The target was a DUF5640 domain-containing protein from Planococcaceae.

Target sequence (residues cited without a prefix): MKWMRVLPIVLLTFLLAACGDSQLNLEGEWDANGSDGVAGSFDFKNNDLLTMDFGAMKFSYEWEVKGNQLHIVDKKDGEVKRDYFYEIEQHDKENITLYELDEDGKRVEGATIKLSK

Starting antibody Fv (chains H: and L:, each numbered sequentially): VH: DVQLQESGPSLVKPSQTLSLTCSVTGDFMRIPFWSWIRKFPGNRLEYMGYVFEEDETYYNPSLKSRISITRDTSKNQYYLDLNSVTTEDTATYYCANFFAFYWGQGTLVTVSA VL: DIVLTQSPATLSVTPGNSVSLSCRASQSVSKFLHWYQQKSHESPRLLIKAGDIQMSGIPSRFSGSGSGTDFTLSINSVETEDFGMYFCQQFGSSSATFGGGTKLEIK

The predicted pose of the binder on its target:
């Protein structure tokens, strides 16, 4: 079954760094709780692989952090098929909120994912 | 906030194609999964399938050869086409996002000669 | 295909009393189960996601528990506005099947 191609959203062209920001440490597995009924887990692996598990739907993406922004990239045949941007707000070591960003780099109202350990 | 509303015919003849539209207001472009669910007489719910973005679909195997779910982002709409309907397709049809947090009002479609 | 069995099919209750509704899956869905309320002439409303996470705006008298194959929706001190149909839905498989529902009615 193919769930490898899936997570929301609309995009804008942002430049990326290949590695995460050393100030933020997203690595590891987080419980994910989205504002729109999303519930599952995100696993940010140290080889730039992000896996998302929502039960019937599981996804694999490349990820990187630049400043306070998370960039998630879906590639096919070495080319970017789609990508997504989130603003990161870290509350403490075990609690983060991701805010979905629109094509102008602004937060989409009400579109959040809370990550917790 | 997101609001969904179904539209289309309330009566369809057997063997015809049932075509419904879901009109979305709010953050339509930000919620990429859109699904159709139907409720039969007797309160049985069936998940029919979804479209992700504009080209990735899942269809319930019981409907696979008859169903198409498509999307037009320029109109903030997505569509259900169900071919070769029978009286057993009589149901209330809902559009919803994938995790079924947002629901339309539902539209009753009767399939009758 | 994962079958969800809801019991009882009908539950009669006097307002003020508490009830529990059961949803059992034919195979494990982990915690990927949602609970919905549908009142007459309304669309379904998501009450509980992922087994036990209450949705924003849902009264605190609604709670969910369970994982794997055995799930419960609890309603403490049922109010007259709570009567209607209750459905479970699984997201442990792509079929995303629904249970047959429990009708909650006044005794």
């Amino acid at each position: 079954m193919k769930w490898m191609r899936v997570l929301p959203i609309v995009l804008l062209t942002f430049l990326l760094a290949a590695c995460g920001d050393s100030q933020l440490n997203l690595e590891g597995e987080w419980d994910a709780n989205g504002s729109d009924g999303v519930a599952g887990s995100f696993d940010f692996k140290n080889n730039d692989l992000l896996t998302m598990d929502f039960g019937a739907m599981k996804f694999s993406y490349e990820w990187e952090v630049k400043g306070n922004q998370l960039h998630i990239v879906d590639k096919k045949d070495g080319e970017v098929k789609r990508d997504y941007f989130y603003e990161i707000e870290q509350h403490d070591k075990e609690n983060i909120t991701l805010y979905e960003l629109d094509e102008d780099g602004k937060r989409v109202e009400g579109a959040t994912i809370k990550l917790s350990k | 906030d997101v609001q969904l509303q179904e539209s289309g015919p309330s009566l369809v003849k057997p063997s015809q194609t049932l075509s419904l539209t879901c009109s979305v207001t709010g953050d339509f472009m930000r919620i990429p999964f859109w699904s159709w669910i139907r409720k039969f007489p007797g309160n049985r719910l069936e998940y029919m399938g979804y479209v992700f973005e504009e080209d990735e679909t899942y269809y319930n195997p019981s409907l696979k050869s008859r169903i198409s779910i498509t999307r037009d982002t320029s109109k903030n709409q997505y569509y259900l086409d169900l071919n070769s309907v029978t009286t057993e397709d009589t149901a209330t049809y809902y559009c919803a996002n994938f995790f079924a947090f947002y629901w339309g009002q539902g539209t009753l479609v009767t399939v009758s000669a | 295909d994962i079958v969800l069995t809801q019991s009882p099919a009908t539950l009669s209750v006097t307002p003020g009393n508490s009830v529990s509704l059961s949803c059992r899956a034919s195979q494990s869905v982990s915690k990927f189960l949602h609970w919905y309320q549908q009142k007459s002439h309304e669309s379904p409303r998501l009450l509980i996601k992922a087994g036990d996470i209450q949705m924003s705006g849902i009264p605190s008298r609604f709670s969910g528990s369970g994982s794997g194959t055995d799930f419960t929706l609890s309603i403490n001190s049922v109010e007259t506005e709570d009567f209607g149909m209750y459905f479970c839905q699984q997201f442990g498989s792509s079929s995303a099947t629904f249970g047959g529902g429990t009708k909650l009615e006044i005794k």

All structures, and all gains, losses and neutral effects, were computed rather than measured.

The first variant, carrying H:F33I and L:F32L, was predicted to suffer a large loss of binding relative to the starting design. In CDR-H1, H:Ile33 kept the contact with target Met57 and added Phe59. In CDR-L1, L:Phe32 had rested against Phe54 and Gly55, whereas leucine only grazed Gly55, and the binder shifted. Losing the ring was a plausible cause, although neither substitution was tested alone.

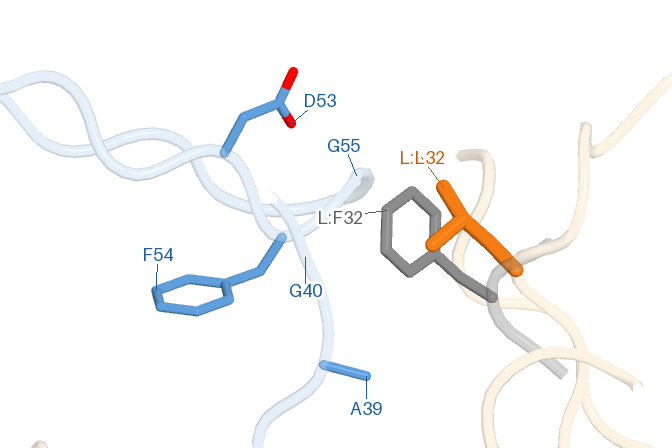
L:F32L, with the old side chain in gray, the new one in orange and target residues, including Phe54 and Gly55, in blue. Dashes in these pictures mark polar contacts in a single prediction; the text goes by what most predictions agree on, which may be fewer bonds.

The binder with H:F99P and L:F91I was a stronger predicted hit than the start and became the incumbent. In CDR-H3, proline kept Gly37 but exchanged Val38 and Phe54 for Met57, while L:Ile91 in CDR-L3 preserved the main-chain hydrogen bond with Ala56. As the binder resettled, L:His34 and L:Lys49 gained hydrogen bonds to the backbones of Gly37 and Asp36, respectively, and L:Met55 met Asp36. The smaller side chains may have let this target loop sit closer to the light chain.

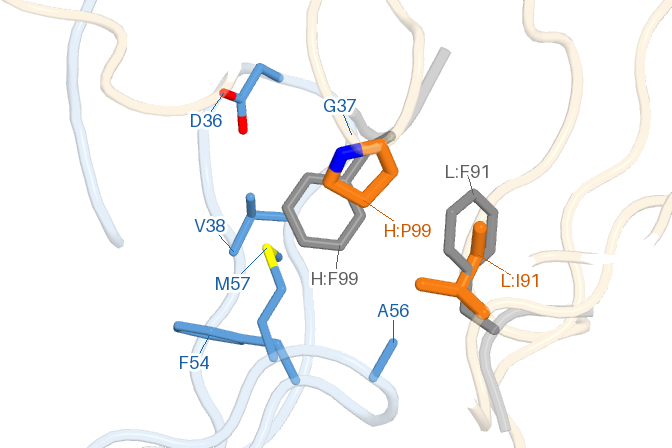
H:F99P and L:F91I beside target Gly37, Val38, Phe54, Ala56 and Met57.

The substitutions H:P99Y and L:F32L made the modelled binder bind far worse than the incumbent. Tyrosine traded Met57 for Val38 and a hydrogen bond to the Phe54 backbone, while leucine again gave up the ring's hold on Phe54 and Gly55. The binder moved, breaking the bonds from L:His34 to Gly37 and from L:Lys49 to Asp36 and Val38, losses that probably outweighed the new contacts.

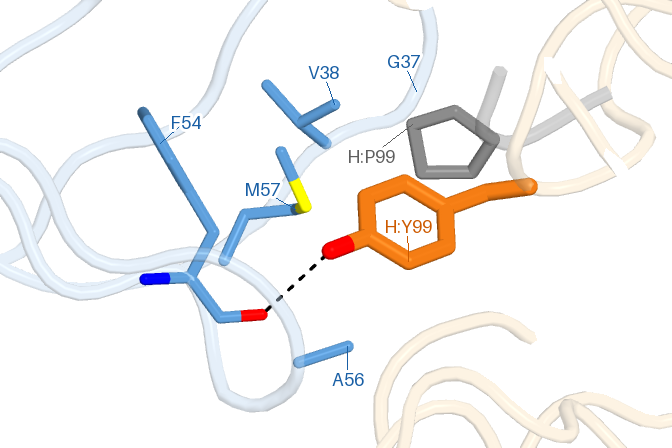
H:P99Y beside target Gly37, Val38, Phe54 and Met57.

Under L:M55N and L:S94Y, predicted affinity fell below the incumbent's. L:Tyr94 lay against Ala56, which serine had only brushed, and hydrogen-bonded to its backbone. In CDR-L2, however, the shorter, polar L:Asn55 lost Asp36, and L:His34 and L:Lys49 lost backbone bonds along Asp36–Val38. A closer hold on Ala56 apparently did not compensate for loosening that loop.

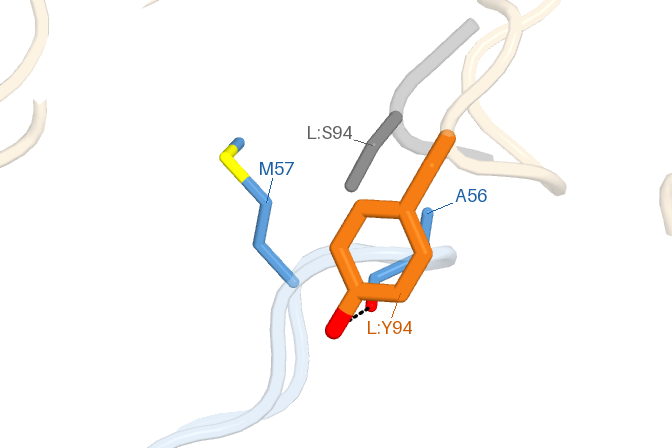
L:S94Y beside target Ala56 and Met57.

With H:F101L and the reversion L:I91F, computed binding came out weaker than for the incumbent. H:Leu101 in CDR-H3 kept Asp36 and added Gly37, and L:Phe91 retained the Ala56 bond, which used only main-chain atoms. Elsewhere, H:Pro99 lost Met57, and L:Lys49 lost its Asp36 bond and Ala39 contact, suggesting that the cost was indirect.

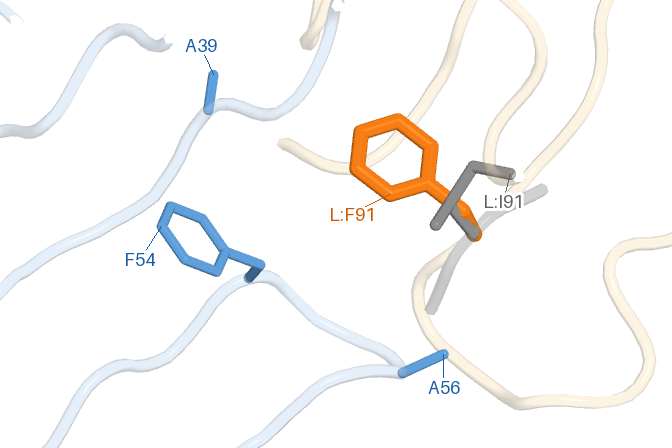
L:I91F beside target Ala39, Phe54 and Ala56.

Binding was evaluated for L:F32W with L:G92Y, which together were predicted to hurt it severely. Tryptophan kept Phe54 and Gly55 and extended to Gly40 and Asp53, while L:Tyr92 turned glycine's faint contact with Ala56 into a main-chain hydrogen bond. Yet H:Pro99 left Met57, and the bonds from L:His34 to Gly37 and from L:Lys49 to Asp36 disappeared. The added bulk may have disturbed the neighboring fit.

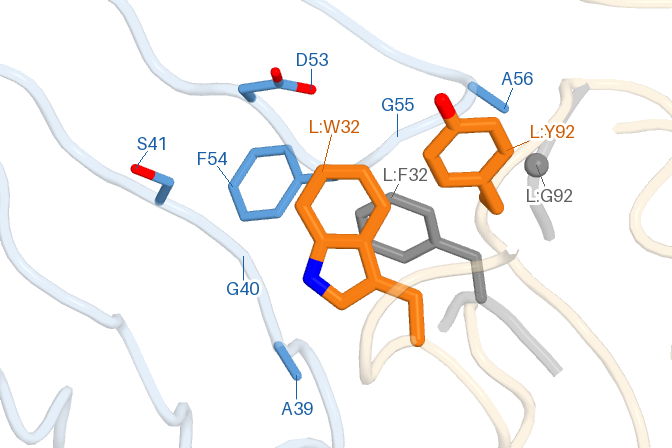
L:F32W and L:G92Y beside target Gly40, Asp53, Phe54, Gly55 and Ala56.

Taking on H:F52S and L:F32W was expected to bring a loss of binding. In CDR-H2, H:Phe52 had leaned on Phe59 and Arg82, whereas the small serine made no lasting contact. Tryptophan again reached Gly40, but in the shifted complex H:Pro99 lost Met57 and L:His34 lost its Gly37 bond. The recurrence of these losses hinted that the larger ring was poorly accommodated.

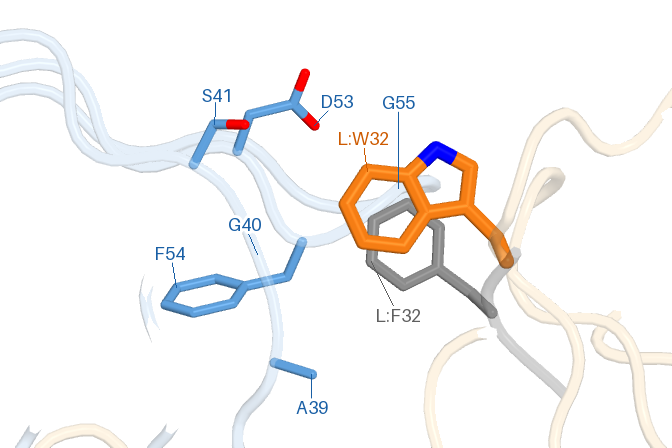
L:F32W beside target Gly40, Phe54 and Gly55.

The binder with H:N97P and H:F98Y was predicted to be comparable to the incumbent, which was retained. Proline removed only a marginal contact with Asp36, and tyrosine kept Met57 but not Ala56. The binder repositioned, and H:Pro99 lost Gly37 and Met57, but H:Phe101 and H:Tyr50, respectively, took them up. Gains and losses appeared to cancel.

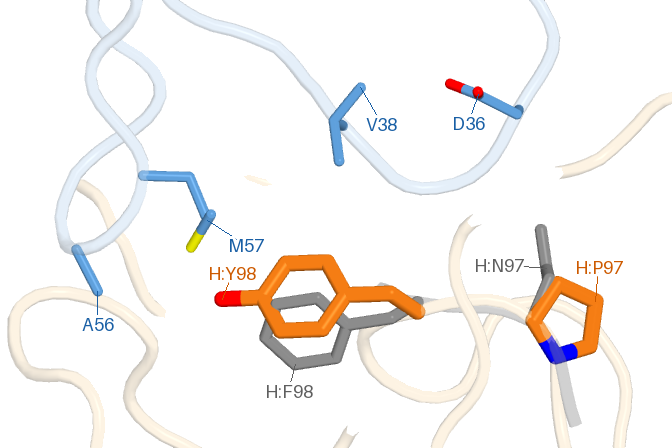
H:F98Y and H:N97P beside target Asp36, Val38, Ala56 and Met57.

The pair H:F52P and L:K49R made the binder bind far worse in the prediction. H:Pro52 abandoned Phe59 and Arg82. The framework residue L:Lys49 had hydrogen-bonded to Asn33 and the backbones of Gly34, Asp36 and Val38; arginine kept Asn33 but bonded to the backbone only at Gly37. The binder shifted, and a new salt bridge from L:Lys31 to Asp31 did not make up the difference. Lysine's compact ammonium group may have suited this loop better than a broad guanidinium, although either substitution could have driven the loss.

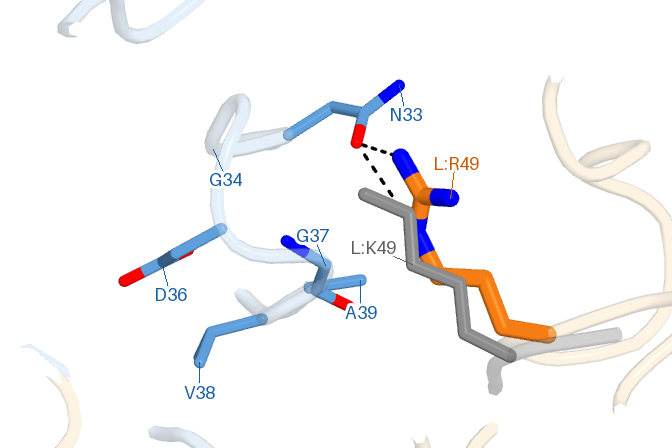
L:K49R beside target Asn33, Gly34, Asp36, Gly37 and Val38.

Under H:F101P and L:G92Y, computed affinity did not move appreciably, and the incumbent stood. Proline preserved the Asp36 contact, and L:Tyr92 again bonded to the Ala56 main chain. H:Ala100 gained a backbone bond with Gly37 while L:Met55 lost Asp36. Tyrosine was thus tolerated here, casting suspicion on its earlier partner, L:F32W.

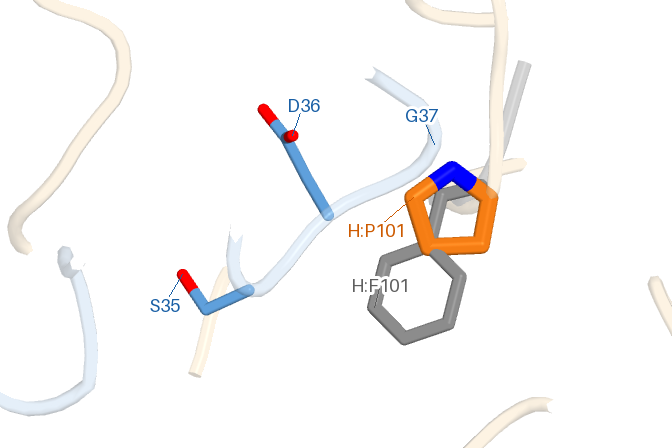
H:F101P beside target Ser35, Asp36 and Gly37.

With H:F101Y and L:F32T, predicted binding came out far weaker than for the incumbent. H:Tyr101 met Asp36 as phenylalanine had, but the small, polar L:Thr32 lost Phe54 and scarcely reached Gly55. The binder moved, and the bonds from L:His34 to Gry37's loop and from L:Lys49 to Asp36 broke. Removal of the L:Phe32 ring was again the likelier cause.

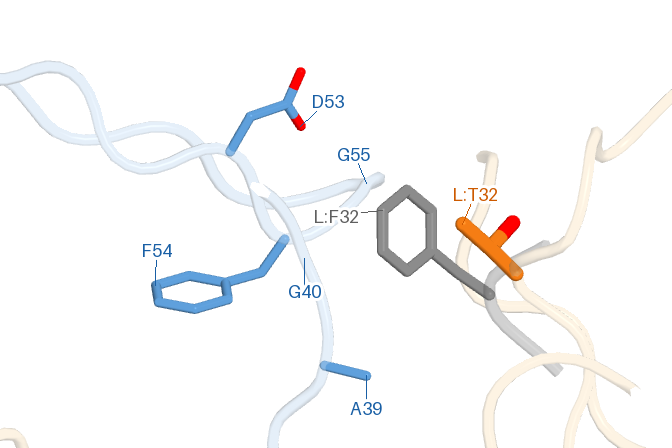
L:F32T beside target Asp53, Phe54 and Gly55.

Binding was evaluated for H:E54D with L:G92Y, which were predicted to help it, and this variant became the incumbent. H:Glu54 in CDR-H2 had made no stable contact, whereas aspartate formed a salt bridge with Arg82, perhaps because its shorter side chain positioned the charge better. L:Tyr92 added its main-chain bond with Ala56, and nothing was lost elsewhere. The salt bridge was an attractive explanation, but its contribution was not isolated.

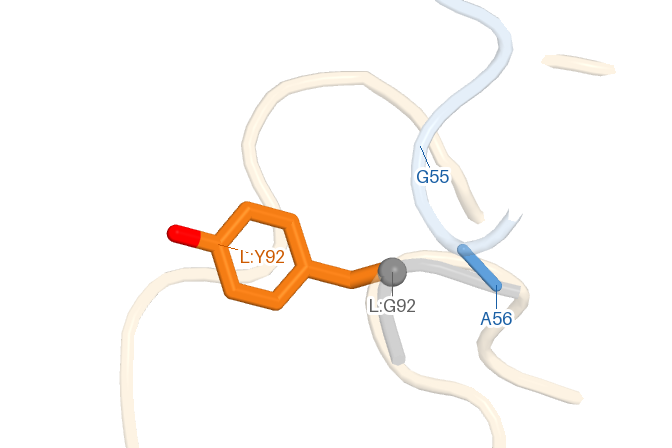
L:G92Y beside target Gly55 and Ala56.

Adopting H:M29R and H:F101L was expected to cost the new incumbent binding strength. H:Met29 in CDR-H1 had nestled against Asp36 and Ala111, whereas arginine only skimmed Asp102 and Val108. H:Leu101 kept Asp36. Lost methionine packing could explain the decline, although H:F101L had also appeared in an earlier unfavorable variant.

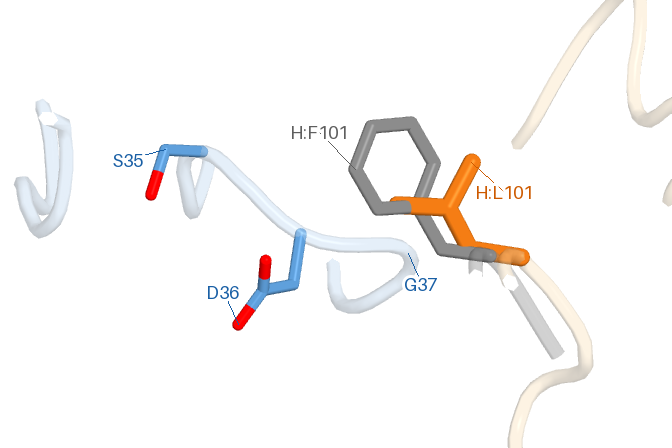
H:F101L beside target Ser35, Asp36 and Gly37.

The binder with H:P99N and L:F32L was a much weaker predicted hit than the incumbent. Asparagine kept Gly37 but lost Met57. L:Phe32 had covered Asp53, Phe54 and Gly55, while leucine made only glancing contacts. H:Phe52 also lost Arg82, H:Phe98 lost Ala56, and L:Lys49 lost its Asp36 bond. A branched side chain seemed unable to replace a flat ring against this stretch of the target.

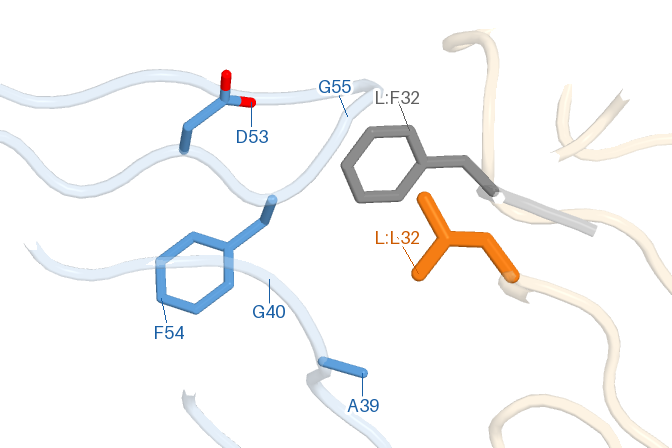
L:F32L beside target Ala39, Asp53, Phe54 and Gly55.

The substitutions H:F98I and L:S93E made the modelled binder bind worse than the incumbent. H:Ile98 held Met57 but lost Ala56, and L:Glu93, like serine, hardly reached Ala56. H:Pro99 also lost Met57, and H:Phe52 lost Arg82. Because H:Tyr98 had lost Ala56 in a neutral variant, that contact alone did not explain the result.

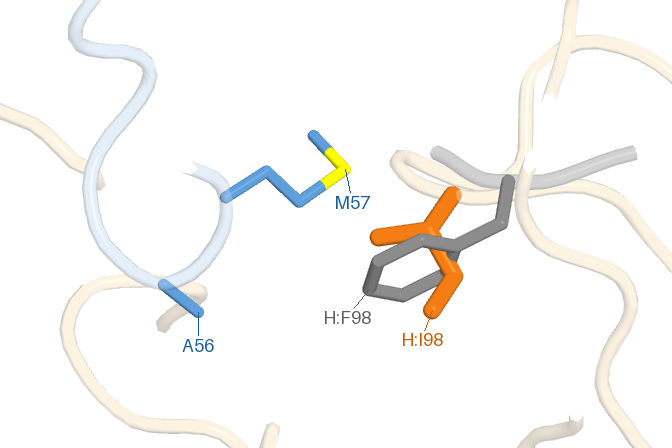
H:F98I beside target Ala56 and Met57.

The best design overall carried H:E54D, H:F99P, L:F91I and L:G92Y. It was predicted to bind better than the start, with a confidently modelled interface.

Final sequence: VH: DVQLQESGPSLVKPSQTLSLTCSVTGDFMRIPFWSWIRKFPGNRLEYMGYVFEDDETYYNPSLKSRISITRDTSKNQYYLDLNSVTTEDTATYYCANFPAFYWGQGTLVTVSA VL: DIVLTQSPATLSVTPGNSVSLSCRASQSVSKFLHWYQQKSHESPRLLIKAGDIQMSGIPSRFSGSGSGTDFTLSINSVETEDFGMYFCQQIYSSSATFGGGTKLEIK

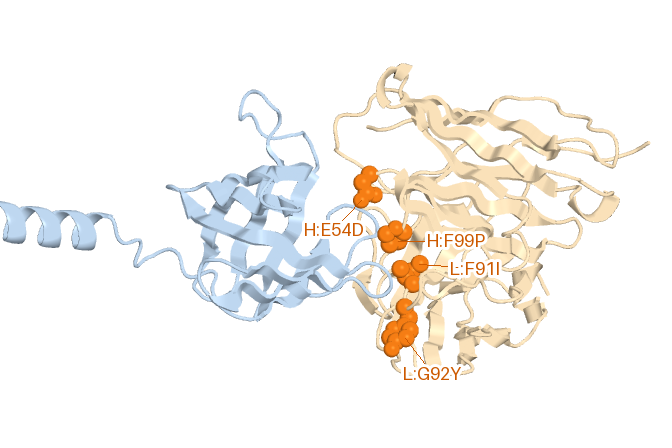
The final complex, with the target in pale blue, the binder in pale orange and side chains that differ from the start as orange spheres.

The predictions favored a binder that held two target loops together with Arg82. Along Asn33–Ala39, they favored L:Lys49 and L:His34 as hydrogen-bond partners for the backbone, with L:Met55 and H:Met29 against Asp36. Around Phe54–Met57, they favored phenylalanine at L:32, an aromatic ring at H:98, the compact pairing of H:Pro99 and L:Ile91, and main-chain bonds from L:91 and L:92 to Ala56. At Arg82, they favored the H:Phe52 ring beside the acidic H:Glu53 and H:Asp54. Since substitutions came in pairs, these preferences remained inferences. The clearest thing to avoid was replacing L:Phe32, as every variant with leucine, threonine or tryptophan there lost predicted affinity. Variants that removed the H:Phe52 ring, put arginine at L:49 or H:29, or gained local contacts while loosening the light chain's hold on the Asp36–Val38 backbone were also disfavored.